# Antibody Fv mutants against antitoxin HipB

Target, antitoxin HipB from Alteromonadales (its residues carry no prefix): MQPALKIIGLNIKLARTKSGFSQAELADKLSVEQSYISRVESGSVAASCERIYEIIHLLGCKASDIFPESKEVETQFNRTEQ

Starting Fv (heavy chain H: and light chain L:, each numbered sequentially): VH: QVQLVQSGAEVKKPGASVKVSCKASGYTFTDYAIHWVRQAPGQGLEWMGYIIPRDGATKYHQNFKDRVTMTRDTSISTAYMELSRLRSDDTAVYYCARPLGYGSGTYIFLYWGQGTTVTVSS VL: DIVMSQSPSSLSASVGDRVTITCKSSQSLLETDVNINYLAWYQQKPGKSPKLLIYWASDRASGVPDRFSGSGSGTDFTLTISSLQPEDFATYYCQQAYNGATFGQGTKLEIK

Backbone model:
Amino acid sequence: MQPALKIIGLNIKLARTKSGFSQAELADKLSVEQSYISRVESGSVAASCERIYEIIHLLGCKASDIFPESKEVETQFNRTEQ
Amino acid sequence: QVQLVQSGAEVKKPGASVKVSCKASGYTFTDYAIHWVRQAPGQGLEWMGYIIPRDGATKYHQNFKDRVTMTRDTSISTAYMELSRLRSDDTAVYYCARPLGYGSGTYIFLYWGQGTTVTVSS
Amino acid sequence: DIVMSQSPSSLSASVGDRVTITCKSSQSLLETDVNINYLAWYQQKPGKSPKLLIYWASDRASGVPDRFSGSGSGTDFTLTISSLQPEDFATYYCQQAYNGATFGQGTKLEIK
């Protein structure tokens, strides 16, 4: 599991929580299983960019609420050190 | 401009029922819950429950569960709260309120109706 | 139900004063995963419906003057009015939104 997916998942959870949606309500709106929402929010599954924009639309938030700044995740992409 | 316009004042005797209406405008009625909150004279605010206009689902506070019925008519964007077996301590201003967010789990109220005074006296 | 306790019950202050009102909840209102406190503040003037001032403990509602600020986390919260204005005469309520809705008893603010 990558740190970026964990940050994105947590930000989706935050935005969903602020909008007052349960995972079940959001899953219903997206025509997916609640377990998929749970795994996206935990960072266990990578949602597609298109799926993330659907979520942004449904939650009425901004893309910047969901996607972290590059420097927040840059250490994930550092090459393996000795 | 979101508005919640409630029905007028009511005077009732103990044991009667009252039905208060709340007409919504300025937003999509079926997108948000309608909550009901009351305030006895000189007292604080007491949450009573909500209705989800899209499917009519309700949640009531335990104190009102056996006496309150919340309904809606989506064709006229109107929610209703009916309180039965009225007692003198049900004398209060009754507000409808719309939450900040779309989901059923939001209990922060951005828009409020003007209030409906219900007086219960023998 | 989560019990909300406000203090003081009432206070008098002069225009320009800094005013603080405190609110305690019987349970934590913090959802730690997302760092959200489910706490709101309302203003209510005599004969009027409540007006949302602050939500999520510290976010100002649209159109609310920046002299109003909220702070705190968990069980202890504060509403601050940094420079009191004549139009701030009102009763103020805190409200938990963590599990249903429960309001504090209110704080009546009188302007001298």

All structures and binding effects described here are computed predictions, with no experimental measurements behind them.

Mutant 1. With the starting Fv as the reference, what does L:Trp56Phe do? Prediction: It is expected to diminish binding, so the reference stays. The tryptophan, in CDR-L2, rests against target Lys18, whereas the phenylalanine mutant cannot be placed reliably on the target. The smaller ring may cover the long lysine side chain less well, but without a dependable structure that is only a guess.

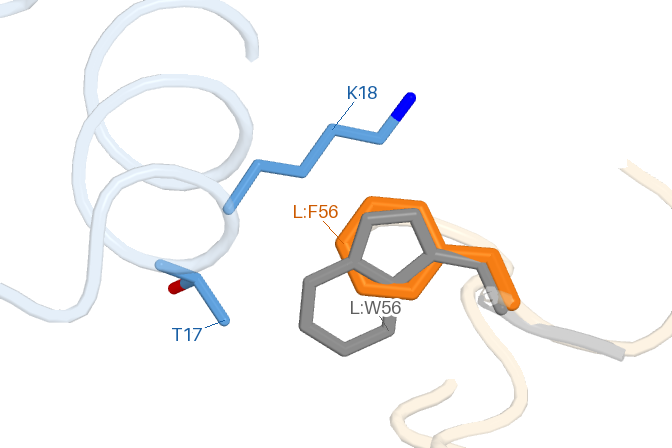
L:Trp56Phe is laid onto the reference pose, with the old side chain gray, the new one orange, and target Thr17 and Lys18 blue. Each close-up shows one of several predicted models, with close polar atoms joined by dashes; the text goes by what most predictions agree on, which may be fewer bonds.

Mutant 2. How does H:Tyr102Lys, in CDR-H3, affect binding? Prediction: A large boost is computed, and this mutant becomes the reference. Tyrosine and lysine both make a backbone-to-backbone hydrogen bond with target Ser19, and both lie against Phe21. Lysine can offer its hydrocarbon stem to an aromatic ring while adding a positive charge, but the unchanged contacts do not explain the gain.

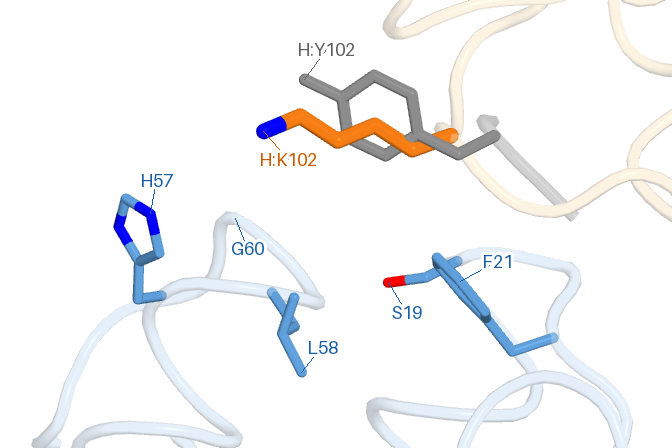
H:Tyr102Lys is shown with target Ser19, Phe21, His57, Leu58 and Gly60.

Mutant 3. What follows from H:Thr106Asn in the same loop? Prediction: The mutation is predicted to boost binding and is carried forward. Threonine only grazes target Ser19 and Gly20, while asparagine forms a hydrogen bond to the backbone of Lys18. Its amide reaches farther than the threonine hydroxyl, which probably helps it meet the end of this target helix.

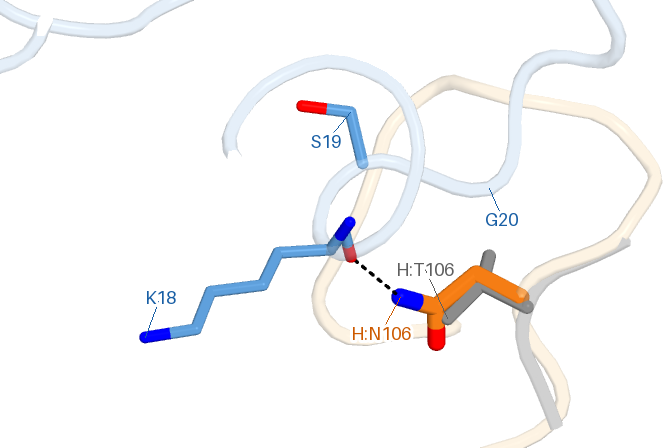
H:Thr106Asn appears beside target Lys18, Ser19 and Gly20.

Mutant 4. What if that position changes again, through H:Asn106Trp? Prediction: Modelled binding diminishes sharply, and the reference keeps asparagine. Tryptophan replaces the amide that bonded to the backbone of target Lys18, and no trustworthy bound structure emerges. The indole may be too bulky to sit so near the target's main chain.

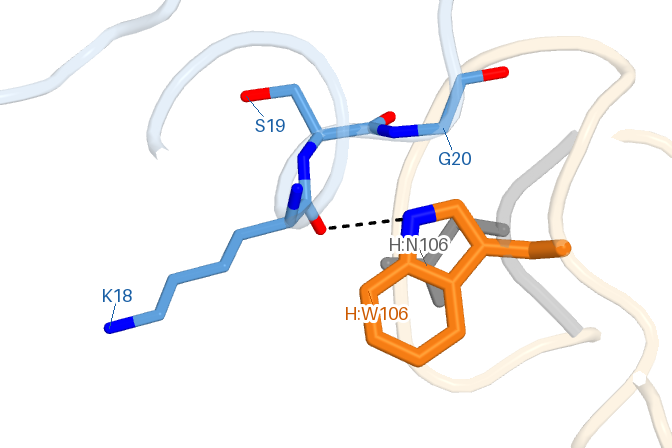
H:Asn106Trp is drawn with target Lys18, Ser19 and Gly20.

Mutant 5. How does H:Arg54Gln/L:Val34Asn/L:Trp56Asp fare? Prediction: The combination is expected to diminish binding greatly and is not kept. In CDR-H2, H:Gln54 removes a positive charge near target Lys29 but finds no lasting contact. In CDR-L1, L:Val34 touched Lys13, Leu14 and Thr17, whereas asparagine keeps only Thr17, to which it adds a hydrogen bond. L:Asp56 gives up the tryptophan's contact with Lys18.

The Fv also shifts on the target, breaking the backbone bonds from H:Lys102 to Ser19 and from H:Ser104 to Gly20, and separating L:Ile36 from Leu14. Loss of nonpolar surface on the light chain is a plausible cause, though no single mutation can be blamed.

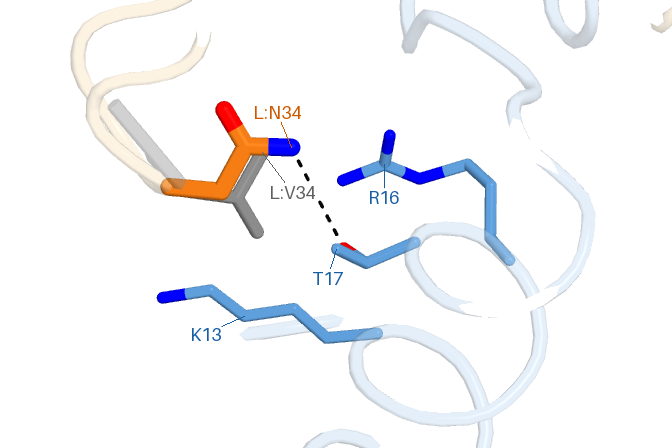
L:Val34Asn is shown near target Lys13, Arg16 and Thr17, with the reference Fv laid onto the new pose.

Mutant 6. What is the effect of H:Gly101Arg/H:Gly105Gln/H:Asn106Leu, all in CDR-H3? Prediction: Computed binding is about the same, and the reference stands. H:Arg101 settles against target Ser19, which glycine scarcely reached. H:Gln105 retains the backbone bond to Gly20 and adds packing with Gly20 and Ser22. However, the leucine side chain cannot hydrogen-bond to the Lys18 backbone and only brushes the target. H:Lys102 also loses its bond to Ser19, while L:Asp33 and L:Val34 stop packing against Lys13 and Thr17, respectively. The gains and losses may cancel.

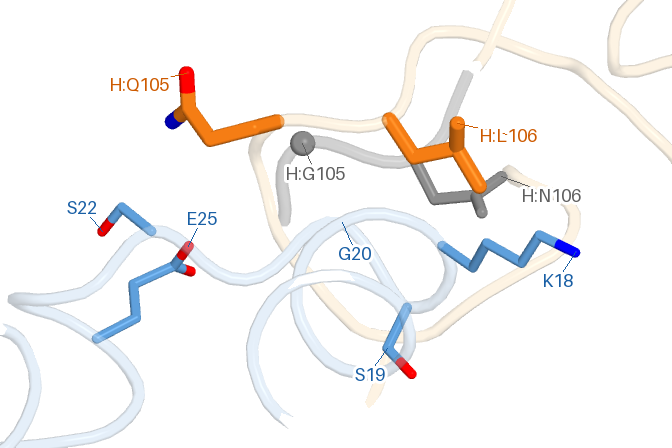
H:Gly105Gln/H:Asn106Leu is seen with target Lys18, Ser19, Gly20, Ser22 and Glu25.

Mutant 7. What does L:Asp33Glu/L:Ile36Phe do in CDR-L1? Prediction: The pair is predicted to boost binding, and both mutations enter the reference. Glutamate preserves the salt bridge to target Lys13, though without the close packing that aspartate had. Phenylalanine covers Leu14, Thr17 and Lys18, as isoleucine did, and L:Glu31 now meets Thr17. A broad ring may fit this helix face more fully, but the two mutations' contributions cannot be separated here.

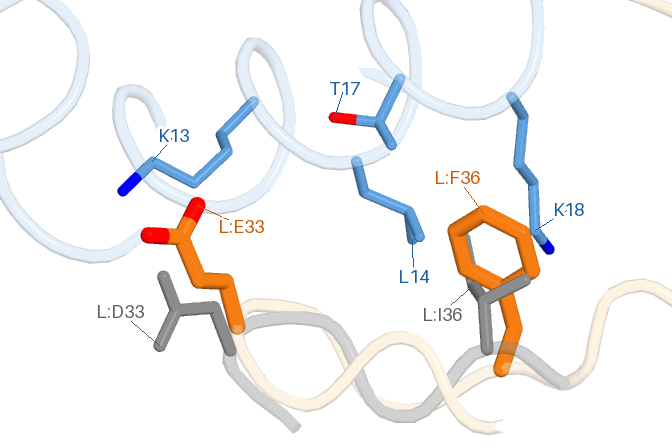
L:Asp33Glu/L:Ile36Phe is shown with target Lys13, Leu14, Thr17 and Lys18.

Mutant 8. How does L:Phe36Gln compare with the reference? Prediction: Binding is expected to diminish steeply, so phenylalanine stays. Glutamine still reaches target Leu14 and Lys18, but neither it nor L:Glu31 rests against Thr17. A flexible polar amide is probably a poor substitute for a ring over leucine and the nonpolar parts of threonine and lysine.

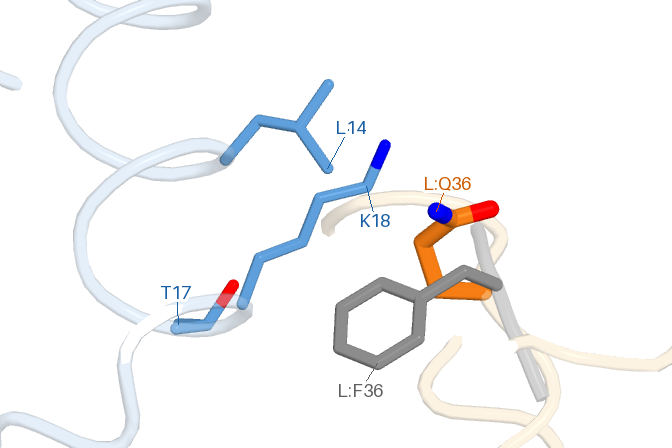
L:Phe36Gln appears with target Leu14, Thr17 and Lys18.

Mutant 9. What happens with L:Glu33Val? Prediction: Modelled binding hardly changes, and the reference retains glutamate. Valine exchanges the salt bridge with target Lys13 for nonpolar contact with the same residue, while L:Glu31 loses touch with Thr17. The charge pair thus seems dispensable, perhaps because water competes for it and packing along the lysine stem is worth about as much.

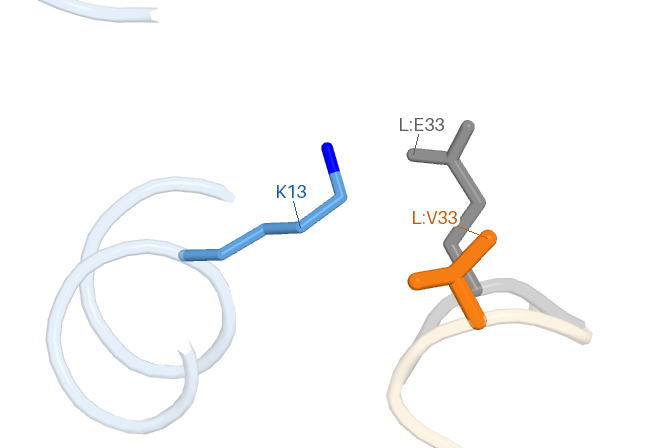
L:Glu33Val is drawn beside target Lys13.

Mutant 10. What does L:Trp56Glu do? Prediction: It is predicted to leave binding roughly unchanged and is not carried forward. Like tryptophan, glutamate lies along target Lys18, and it adds a salt bridge there. Elsewhere, L:Glu33 gains packing with Leu10 and Lys13, and L:Glu31 parts from Thr17. Charge attraction may make up for the missing indole, a compensation that phenylalanine could not offer in mutant 1.

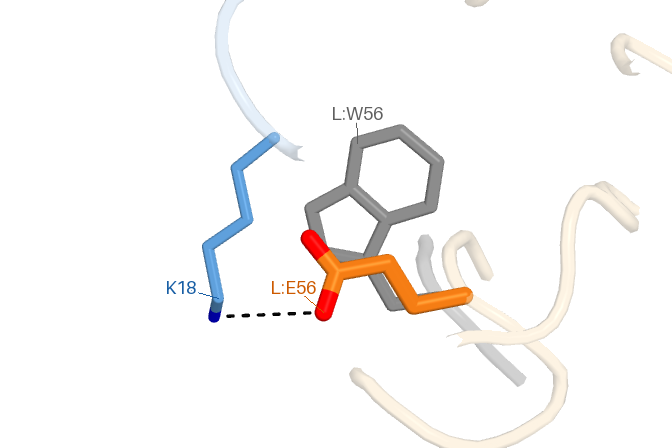
L:Trp56Glu is shown next to target Lys18.

Mutant 11. How does binding respond to H:Ser104Arg/L:Phe36Tyr? Prediction: The pair diminishes computed binding, leaving the reference as it is. In CDR-H3, arginine replaces serine's side-chain hydrogen bond to target Glu25 with a salt bridge and packing. Its backbone still bonds to Glu25, but no longer to Gly20. Tyrosine covers the same residues as L:Phe36, while L:Glu33 gains packing with Lys13 and L:Glu31 loses Thr17. The cost could come from the lost backbone bond, from a hydroxyl near nonpolar surface, or from both.

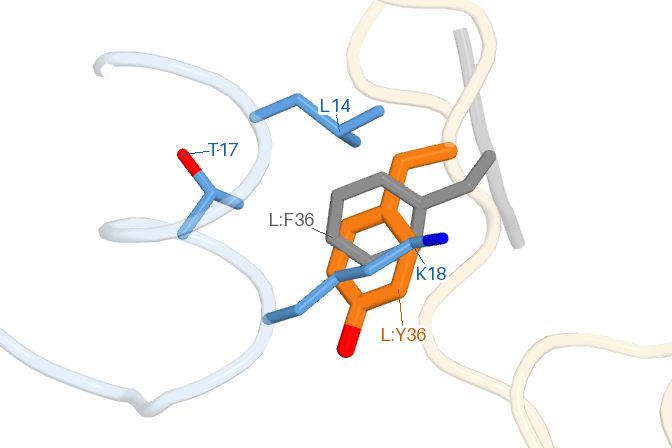
L:Phe36Tyr is seen with target Leu14, Thr17 and Lys18.

Mutant 12. What comes of H:Gly103Ile in CDR-H3? Prediction: It is expected to diminish binding severely, and glycine is retained. The glycine backbone hydrogen-bonds to that of target Ser19, but with isoleucine the bound arrangement is uncertain. Glycine permits close approach and unusual backbone angles, and a branched side chain could interfere with either.

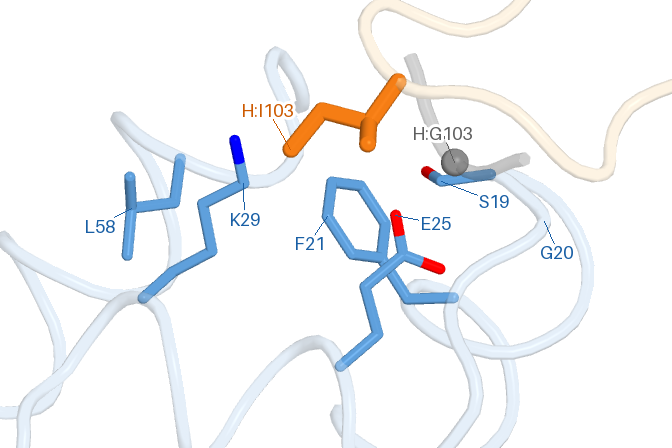
H:Gly103Ile is laid onto the reference pose among target Ser19, Gly20, Phe21, Glu25, Lys29 and Leu58.

Mutant 13. What is the result of H:Arg54Glu/L:Tyr38Trp/L:Tyr98Lys? Prediction: Together they are predicted to boost binding, and all three join the reference. H:Glu54 turns a like-charge encounter with target Lys29 into a salt bridge. In CDR-L1, L:Trp38 lies against Thr17 and Lys18, where tyrosine only skimmed Thr17, and L:Glu33 gains packing with Lys13. Neither L:Tyr98 nor L:Lys98, in CDR-L3, makes a persistent target contact. The matched charge and larger ring are plausible contributors, although neither is tested alone.

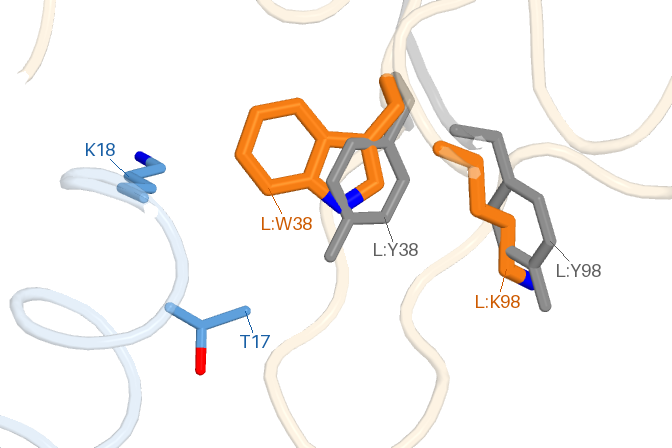
L:Tyr38Trp/L:Tyr98Lys is shown with target Thr17 and Lys18.

Mutant 14. How does L:Phe36Trp fare? Prediction: Modelled binding is greatly diminished, so the reference keeps phenylalanine. Tryptophan contacts the same target residues, Leu14, Thr17 and Lys18, but neighboring L:Val34 loses its hold on Thr17. The larger ring may crowd the loop, though so small a change in contacts does not fully explain the drop.

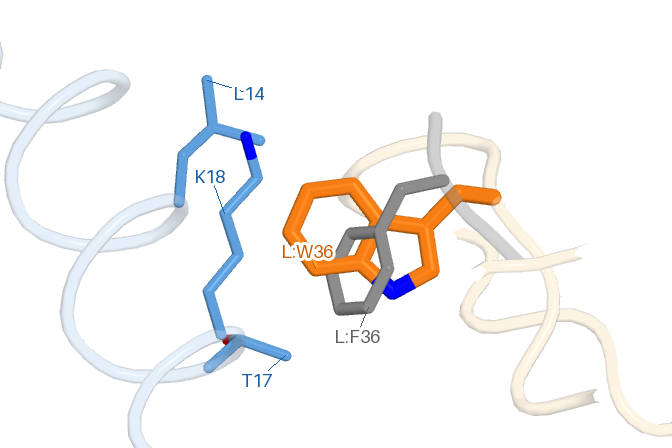
L:Phe36Trp appears beside target Leu14, Thr17 and Lys18.

Mutant 15. What does H:Gly105Gln/L:Val34Trp/L:Trp38Phe do? Prediction: This set is predicted to diminish binding strongly and is not kept. H:Gln105 preserves the backbone bond to target Gly20 and also packs there. L:Trp34 keeps Lys13 and Leu14 but trades Thr17 for Leu10, while L:Phe38 loses Lys18 and hardly reaches Thr17. Packing of L:Glu31 with Thr17 and of H:Asn106 with Ser19 also disappears. Uncovering Thr17 may be the main cost, but the mutations' separate effects are unknown.

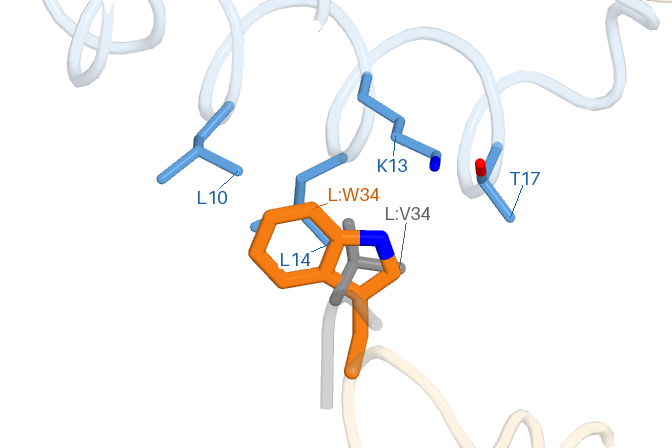
L:Val34Trp is drawn with target Leu10, Lys13, Leu14 and Thr17.

The best design overall is mutant 13, which is predicted to bind far better than the starting Fv and has a confidently modelled interface. It carries H:Arg54Glu/H:Tyr102Lys/H:Thr106Asn and L:Asp33Glu/L:Ile36Phe/L:Tyr38Trp/L:Tyr98Lys.

Its sequence is: VH: QVQLVQSGAEVKKPGASVKVSCKASGYTFTDYAIHWVRQAPGQGLEWMGYIIPEDGATKYHQNFKDRVTMTRDTSISTAYMELSRLRSDDTAVYYCARPLGKGSGNYIFLYWGQGTTVTVSS VL: DIVMSQSPSSLSASVGDRVTITCKSSQSLLETEVNFNWLAWYQQKPGKSPKLLIYWASDRASGVPDRFSGSGSGTDFTLTISSLQPEDFATYYCQQAKNGATFGQGTKLEIK

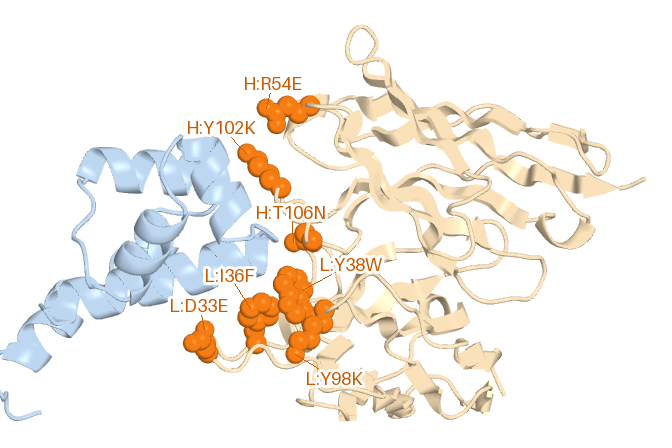
The whole final complex is shown with HipB pale blue, the Fv pale orange, and side chains that differ from the start as orange spheres.

Against HipB, the predictions favor a light chain that covers the helix face of Lys13, Leu14, Thr17 and Lys18 with well-sized nonpolar side chains. L:Phe36 is the clearest case, since both polar glutamine and larger tryptophan sharply diminish predicted binding. L:Val34 and L:Trp38 also appear to suit this face, on evidence from combined mutations, and L:Glu31 helps cover Thr17. The target's lysines accept either packing or an opposite charge: glutamate or valine at L:33, and tryptophan or glutamate, but not phenylalanine, at L:56.

In the heavy chain, the predictions favor a CDR-H3 that hydrogen-bonds along the target backbone from Lys18 to Gly20. That means lysine at H:102, glycine at H:103, a small amide at H:106 and, less certainly, serine at H:104, which also bonds to Glu25. An acid at H:54 complements target Lys29, though its benefit is not isolated. The changes to avoid are isoleucine at H:103, tryptophan at H:106, and combinations that strip nonpolar contact from the target helix.